Student: The target is the UPF0248 protein DRO23_05000 from Thermoprotei, or possibly one domain of it: MKKSAIRETLNRLLWDPKYKHSREHVIEYKHRENSREVIKKIYIKDIISIGGWYIIVKCGEREKVVPFHRITRIISQEGRVLWAKA

The starting binder is a nanobody, numbered sequentially along its chain: EVQLVESGGGLVRAGGSLRLSCAASLRPGRYRMLEVGWFRQDPGKEREFVAAIDMRSGETSYPDSVKGRFTISKDNARNAVYLQMNNLKPEDTAVYYCAVVVFDRLRRRYEDYWGQGTQVTVSS

A model of the two together, with the target as the first chain:
């Protein structure tokens, strides 16, 4: 897996002024719930920190680690796929 | 500070098994372990994700290349994480590193730490 590609994409969407509307884009990631795998969604704006192999996201009053390998897609508010796991 | 020590590497024939350990040394009142991952790297190549476990929920993740052969597990009482590697193949030969994401309660920051690695060699 090319972690640098997802990390570069996340940093661009979060911090690059050219992408000022990117904060409303949706990140989909895999989560295991009751022995089943479900897709959860967060907004780019909910990212607190981007590490070398993970992001930290705010989920209500709690913070959660989402490793890059669980991220499946980044989707614009209009429904366009901006990045997808190969 | 957080220190990670990997152990359990070695030489094994194809089809064999190894169990890697990652032991964390940290102050539990200061650091909370959040996620532990195993990575591997051949010389001159990029580091490859192998397995991860959420230290709270126990949720695990694997890439397709090792799914069904490798199992990550935890022992929160010992601050340790294990990687059971079964049905090993020559392409699994690499230096294996563990990494941890922690929350530093004193500095109120998320940090990650890496071990120094353990060699796994699988002969045909």
């Amino acid at each position: 897996m090319k972690k640098s590609a997802i990390r570069e994409t996340l940093n661009r969407l979060l911090w690059d002024p050219k992408y000022k509307h990117s904060r409303e884009h949706v990140i989909e990631y895999k989560h295991r719930e009751n022995s089943r795998e479900v897709i959860k969604k967060i907004y780019i704006k909910d990212i607190i920190s981007i590490g070398g192999w993970y992001i930290i996201v705010k989920c209500g009053e709690r913070e959660k680690v989402v490793p890059f390998h669980r991220i499946t897609r980044i989707i614009s508010q209009e429904g366009r796929v901006l990045w997808a796991k190969a | 500070e957080v220190q990670l020590v990997e152990s359990g590497g070695g030489l094994v024939r194809a089809g064999g098994s190894l169990r890697l350990s990652c032991a964390a040394s940290l102050r539990p009142g200061r650091y909370r372990m959040l996620e532990v991952g195993w990575f591997r790297q051949d010389p001159g190549k990029e580091r490859e994700f192998v397995a991860a476990i959420d230290m709270r929920s126990g949720e695990t993740s694997y890439p397709d290349s090792v799914k069904g052969r490798f199992t990550i597990s935890k022992d929160n009482a010992r601050n340790a994480v294990y990687l059971q590697m079964n049905n090993l193949k020559p392409e699994d030969t690499a230096v294996y590193y563990c990494a941890v994401v922690v929350f530093d309660r004193l500095r109120r920051r998320y940090e990650d730490y890496w071990g120094q690695g353990t060699q796994v060699t699988v002969s045909s």

Where do they meet?

Tutor: Mostly along the target's strands. Target Trp53, Tyr54, Ile56, Val65 and Pro67 offer a largely nonpolar surface, while its His31, Arg32, Arg62, Glu63, Lys64, His69 and Arg70 supply polar and charged groups. All structures and binding outcomes here are computational estimates, and none has been measured.

Student: The first candidate combines Arg56→Asp in CDR2 with Tyr110→Val in CDR3. The arginine sits near the like-charged target Arg62, and the tyrosine lies against target Ile56 and Glu63, hydrogen-bonding to the latter. What happens?

Tutor: The pair is predicted to be deleterious, so the start remains the parent sequence. Asp56 finds no steady partner, and Val110 keeps only target Ile56. Losing the tyrosine's contacts may outweigh any relief from repulsion, though the replacements aren't separated here.

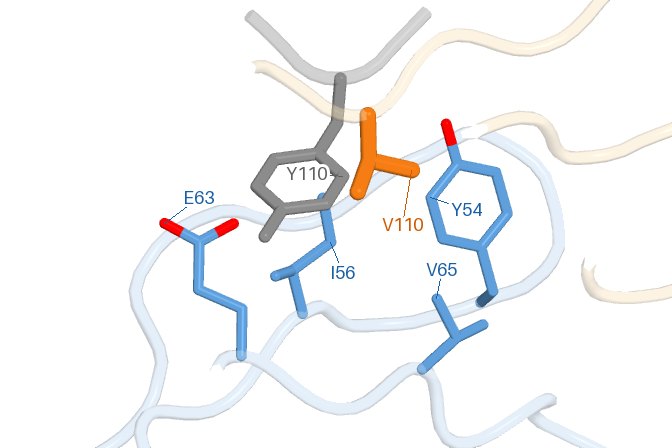
Tyr110→Val, with the old side chain gray, the new one orange, and target Tyr54, Ile56, Glu63 and Val65 blue. Throughout, dashed lines are the polar contacts of just the one model drawn; a bond that most other predictions lack is treated as absent in the text.

Student: What about Val36→Ile with Thr60→Ala? The old residues only graze target Trp53 and Arg70, respectively.

Tutor: That is predicted to be neutral, and neither is kept. Both new residues stay at the fringe of the interface, probably with little to gain or lose.

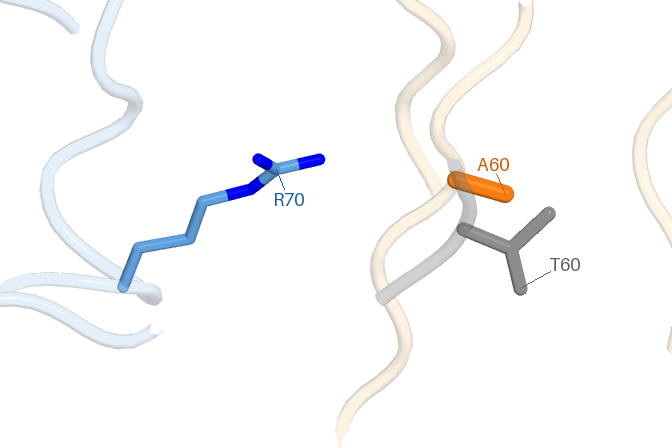
Thr60→Ala beside target Arg70.

Student: Binder Glu35, in CDR1, rests against target Trp53, Val65 and Pro67. How does Glu35→Met fare?

Tutor: It is predicted to be beneficial and enters the parent sequence. Methionine touches the same three residues, and binder Arg32 gains a salt bridge to target Glu63. This nonpolar patch likely prefers a hydrophobic side chain to a carboxylate, which is costly to strip of water.

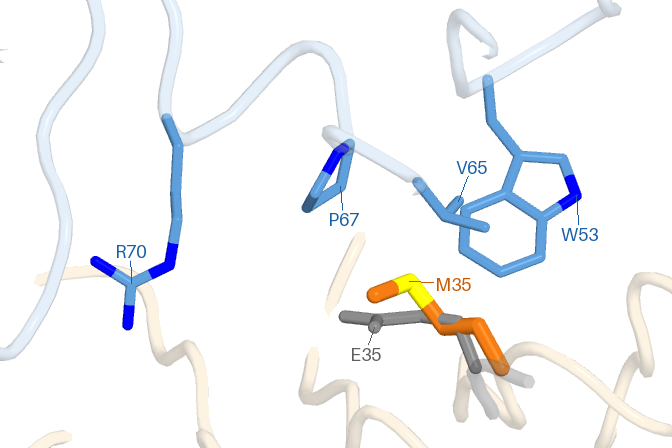
Glu35→Met with target Trp53, Val65 and Pro67.

Student: In CDR2, Glu59 hydrogen-bonds to target His31 and the backbone of target Arg32, leans on that arginine and Arg70, and forms salt bridges with target Lys64 and Arg70. What does Glu59→Gln do?

Tutor: The prediction is neutral, so glutamate stays. Glutamine loses the salt bridges but preserves both hydrogen bonds, suggesting that the charge is dispensable.

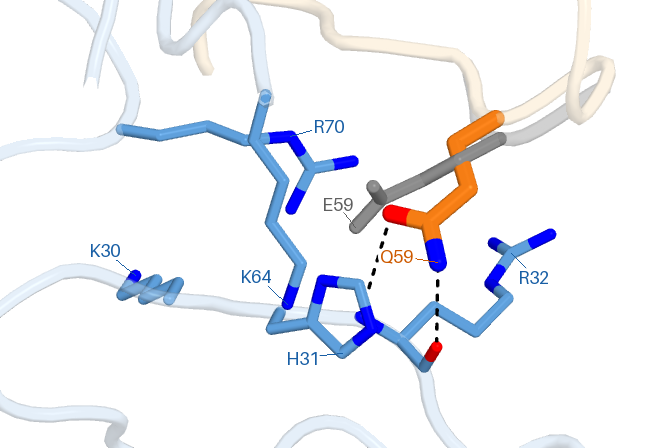
Glu59→Gln among target His31, Arg32, Lys64 and Arg70.

Student: And Met35→Leu, where methionine covers target Trp53, Val65 and Pro67?

Tutor: This candidate is predicted to be neutral, and Met35 remains. Leucine covers the same trio, although a few contacts elsewhere drop away. Either hydrophobic side chain seems to suit the patch.

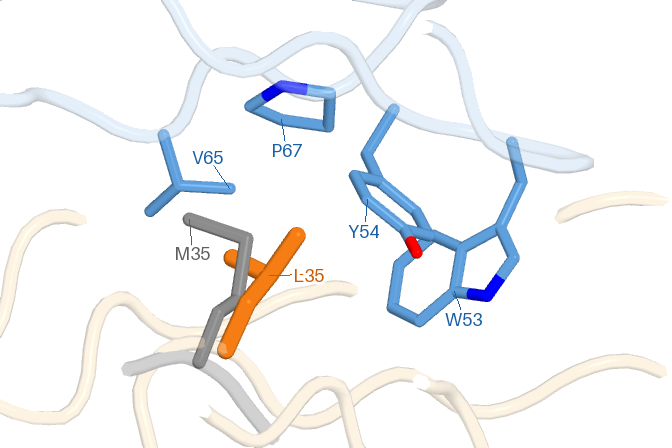
Met35→Leu with target Trp53, Val65 and Pro67.

Student: Next come Gly37→Val in CDR1 and Val101→Tyr in CDR3. The glycine brushes target Trp53, while the valine sits against target Trp53 and Tyr54.

Tutor: Together they are predicted to be strongly deleterious and are dropped. The binder can't be placed reliably, so there are no new contacts to interpret. Extra bulk may crowd target Trp53, but either replacement could be responsible.

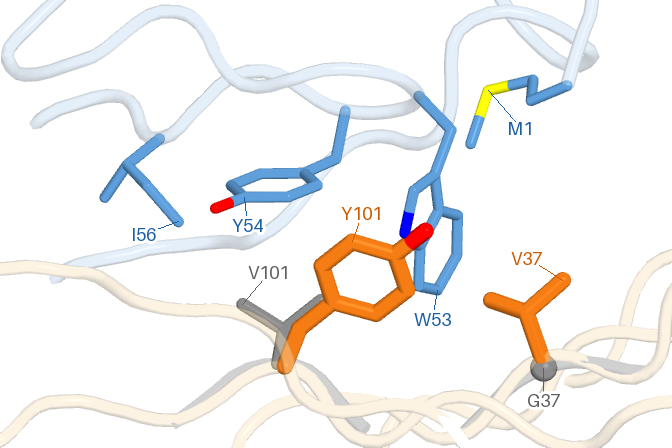
Val101→Tyr and Gly37→Val, laid onto the parent's pose, with target Trp53, Tyr54 and Ile56.

Student: Suppose Met35→Leu, on the nonpolar patch, comes with Glu59→Tyr, where glutamate engages target His31, Arg32, Lys64 and Arg70?

Tutor: A neutral result is predicted, leaving the parent sequence unchanged. Leu35 holds the patch, while Tyr59 lies along target Lys30, His31, Arg32 and Arg70 and hydrogen-bonds to target Glu37. Target Arg70 gains a salt bridge from binder Asp54 but loses hydrogen bonds from binder Thr60 and Ser61, so gains and losses may cancel.

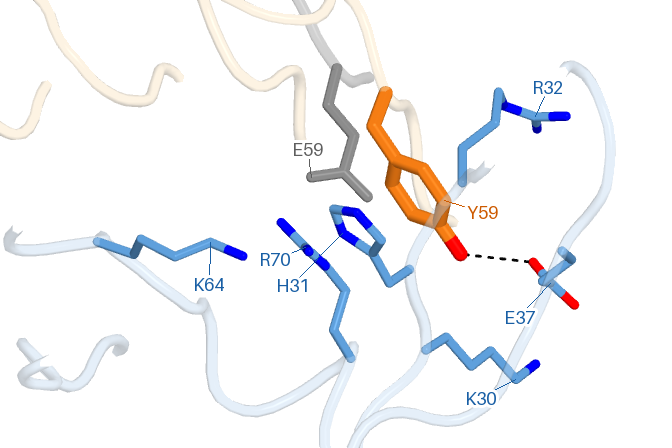
Glu59→Tyr among target Lys30, His31, Arg32, Glu37 and Arg70.

Student: How about Ser61→Tyr with Glu111→Gln? The CDR2 serine touches and hydrogen-bonds to target Arg70, and the CDR3 glutamate hardly reaches target Tyr54.

Tutor: This pair is predicted to be deleterious and is set aside. Tyr61 rests on target Pro67 and Arg70 without the hydrogen bond, and Gln111 stays peripheral. Binder Glu59 and Thr60 also lose polar links to target Arg70, so the ring may disturb that network, though its effect isn't isolated.

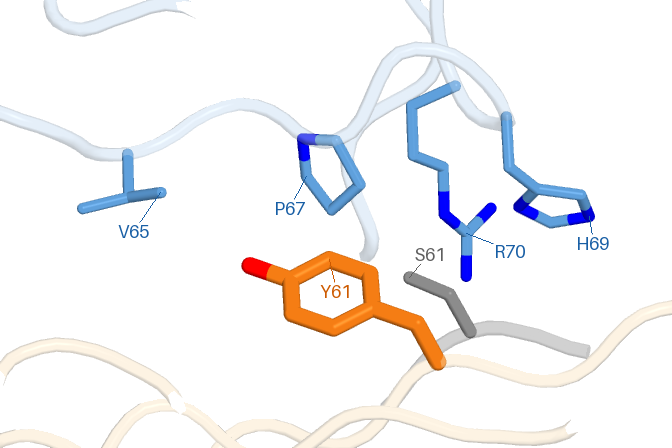
Ser61→Tyr near target Pro67, His69 and Arg70.

Student: Binder Arg56 now lies against target Arg62, despite their like charges, and hydrogen-bonds to the backbone of target Glu63. What about Arg56→Tyr?

Tutor: It is predicted to be neutral, so arginine is retained. Tyrosine still touches target Arg62, perhaps trading the hydrogen bond for less repulsion.

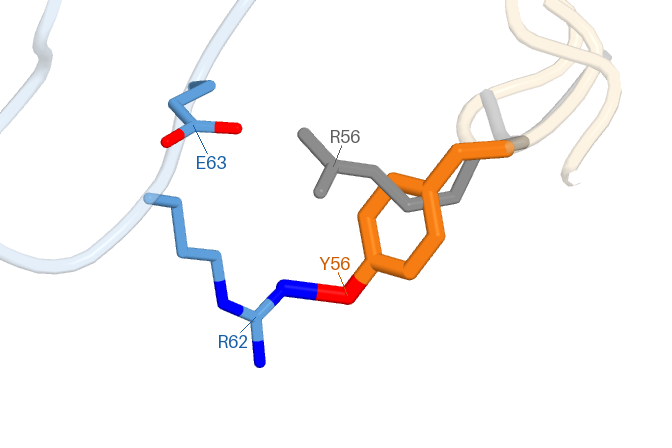
Arg56→Tyr beside target Arg62 and Glu63.

Student: Another candidate pairs Arg32→Glu in CDR1 with Glu111→Asp. This arginine forms the salt bridge to target Glu63, and the glutamate skims target Tyr54.

Tutor: The combination is predicted to be neutral and isn't adopted. Glu32 has no steady contact, and Asp111 remains marginal. The salt bridge apparently contributes little.

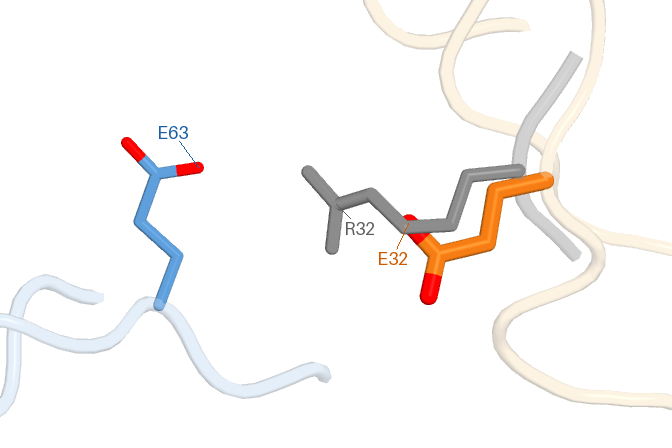
Binder Arg32→Glu with target Glu63.

Student: What of Glu59→Ala with Tyr110→Arg? The glutamate links target His31, Arg32, Lys64 and Arg70, while the tyrosine covers target Ile56 and Glu63.

Tutor: The predicted effect is strongly deleterious, and both are discarded. Ala59 has no lasting contact, and binder Ser61 loses its hydrogen bond to target Arg70. Arg110 touches target Ile56 and forms a salt bridge with Glu63. The cost could come from the lost polar network, the lost ring, or both.

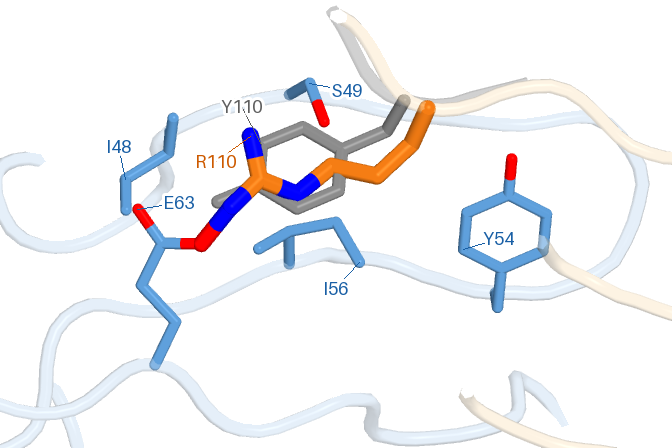
Tyr110→Arg with target Tyr54, Ile56 and Glu63.

Student: In CDR3, Asp112 hydrogen-bonds to target Trp53 and rests on Tyr54. How does Asp112→Val do?

Tutor: It is predicted to be deleterious, so aspartate stays. Valine still meets target Tyr54, but its side chain cannot accept a hydrogen bond, which likely explains the loss.

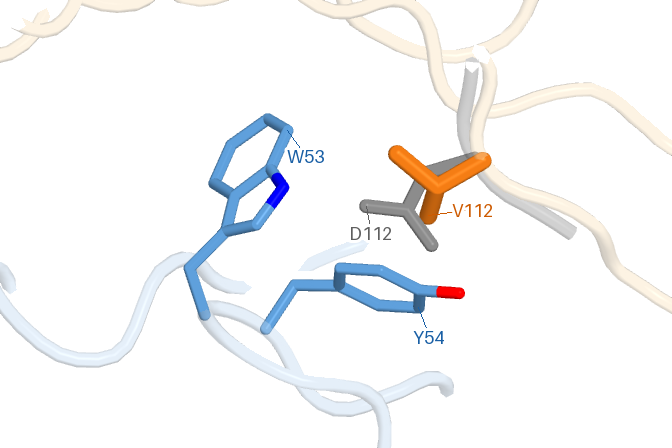
Asp112→Val beside target Trp53 and Tyr54.

Student: And Thr60→Val, where the threonine's backbone hydrogen-bonds to target Arg70?

Tutor: Neutral is the prediction, and the parent sequence stands. Valine makes the same bond, presumably because it needs only the main chain.

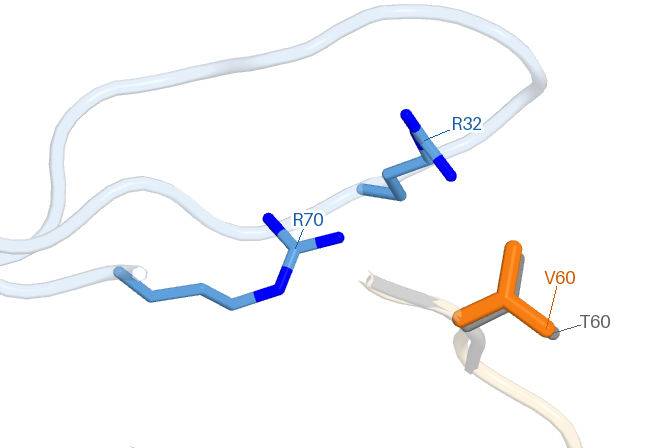
Thr60→Val near target Arg32 and Arg70.

Student: Leu34 in CDR1 contacts target Val65. What follows from Leu34→Phe?

Tutor: That replacement is predicted to be deleterious and is left out. Phenylalanine still touches target Val65. Binder Arg32 loses its salt bridge, but that also happens in neutral candidates, so the contacts don't explain this result.

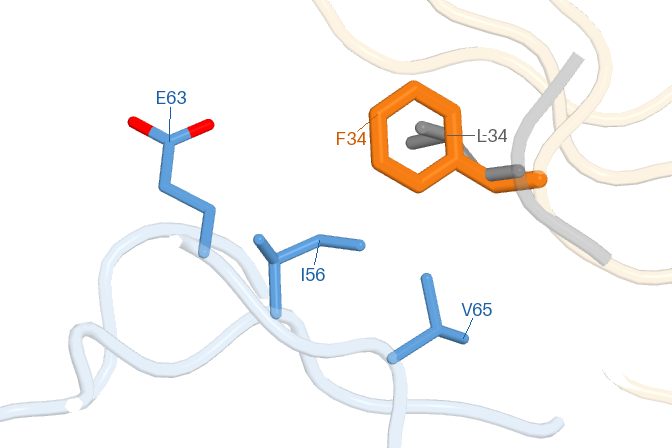
Leu34→Phe with target Ile56, Glu63 and Val65.

Student: What does Tyr110→Val do alone, given the ring's contacts with target Ile56 and Glu63?

Tutor: On this parent sequence it is predicted to be strongly deleterious, so tyrosine remains. Valine touches target Tyr54 and Ile56 but not Glu63, and binder Arg32 loses its salt bridge. A short branched side chain probably cannot span the surface that the ring covers.

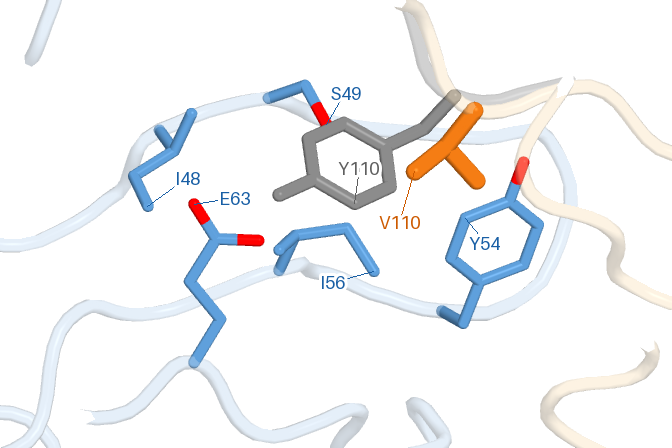
Tyr110→Val among target Ile48, Tyr54, Ile56 and Glu63.

Student: Ala99 in CDR3 sits against target Trp53. How about Ala99→Met?

Tutor: The candidate is predicted to be deleterious and goes no further. Met99 only grazes target Tyr54, and target Trp53 loses its packing with binder positions 35, 99 and 101. The longer side chain seems to spoil the fit around the tryptophan.

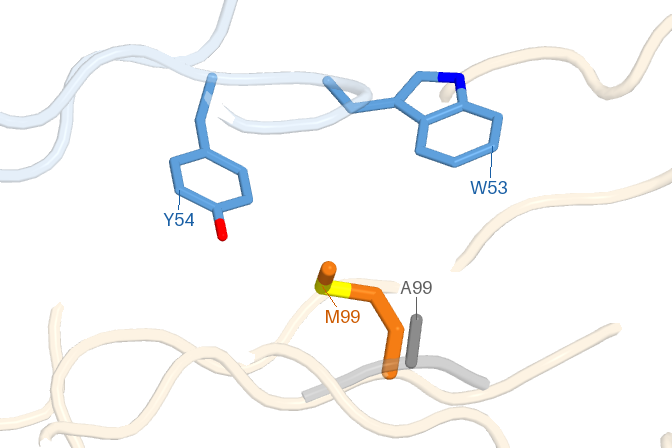
Ala99→Met with target Trp53 and Tyr54.

Student: Now take Ser57→Asp with Glu111→Pro. The CDR2 serine has no steady contact, and the glutamate just brushes target Tyr54.

Tutor: These are predicted to be beneficial, and both join the parent sequence. Asp57 lightly touches target His31 and Lys64, and Pro111 stays marginal, but binder Tyr110 and Asp112 gain backbone hydrogen bonds to target Tyr54. Proline may steady CDR3, and aspartate may complement the nearby positive charge, but neither can be credited alone.

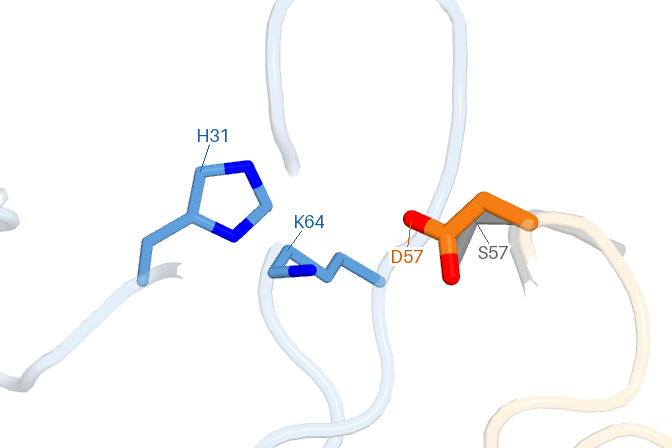
Ser57→Asp near target His31 and Lys64.

Student: What about Met35→Glu with Arg56→Gly? The methionine covers target Trp53, Val65 and Pro67, and the arginine bonds to the backbone of target Glu63.

Tutor: They are predicted to be deleterious, and neither is carried forward. Glu35 misses target Pro67, Gly56 has no steady partner, and binder Thr60 loses its bond to target Arg70. Returning a charge to the nonpolar patch probably hurts, in line with the earlier comparison at position 35, though glycine may contribute.

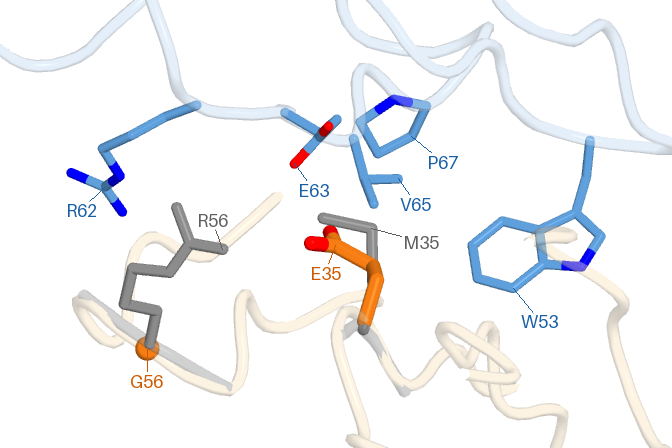
Met35→Glu and Arg56→Gly with target Trp53, Arg62, Glu63, Val65 and Pro67.

Student: Which design comes out best overall?

Tutor: The one carrying Glu35→Met, Ser57→Asp and Glu111→Pro. It is predicted to be far better than the start, with a confidently modelled interface: EVQLVESGGGLVRAGGSLRLSCAASLRPGRYRMLMVGWFRQDPGKEREFVAAIDMRDGETSYPDSVKGRFTISKDNARNAVYLQMNNLKPEDTAVYYCAVVVFDRLRRRYPDYWGQGTQVTVSS

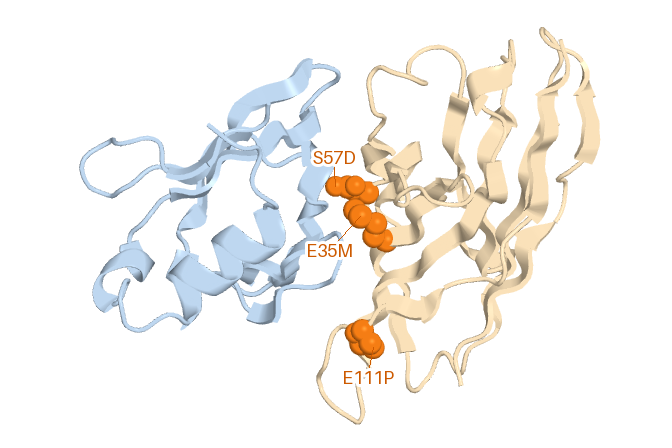
The final complex, with the target pale blue, the binder pale orange, and side chains that differ from the start as orange spheres.

Student: So what does this target want from a binder?

Tutor: The predictions favor a close nonpolar fit around target Trp53, Val65 and Pro67: methionine or leucine at binder position 35, leucine at 34, and compact Ala99 and Val101. They also favor binder Tyr110 spanning target Ile56 and Glu63, and a hydrogen-bond acceptor such as Asp112 facing target Trp53.

On the polar side, binder positions 59 to 61 engage target His31, Arg32 and Arg70. Reach and hydrogen bonding seem to matter more than charge at 59, while 60 tolerates several small side chains. Binder Asp57 and Pro111 are favored as a pair.

The predictions argue against glutamate at 35, phenylalanine at 34, methionine at 99, and valine at 110 or 112. Added bulk at 37, 61 or 101 and alanine at 59 also look risky, though that evidence comes only from paired replacements.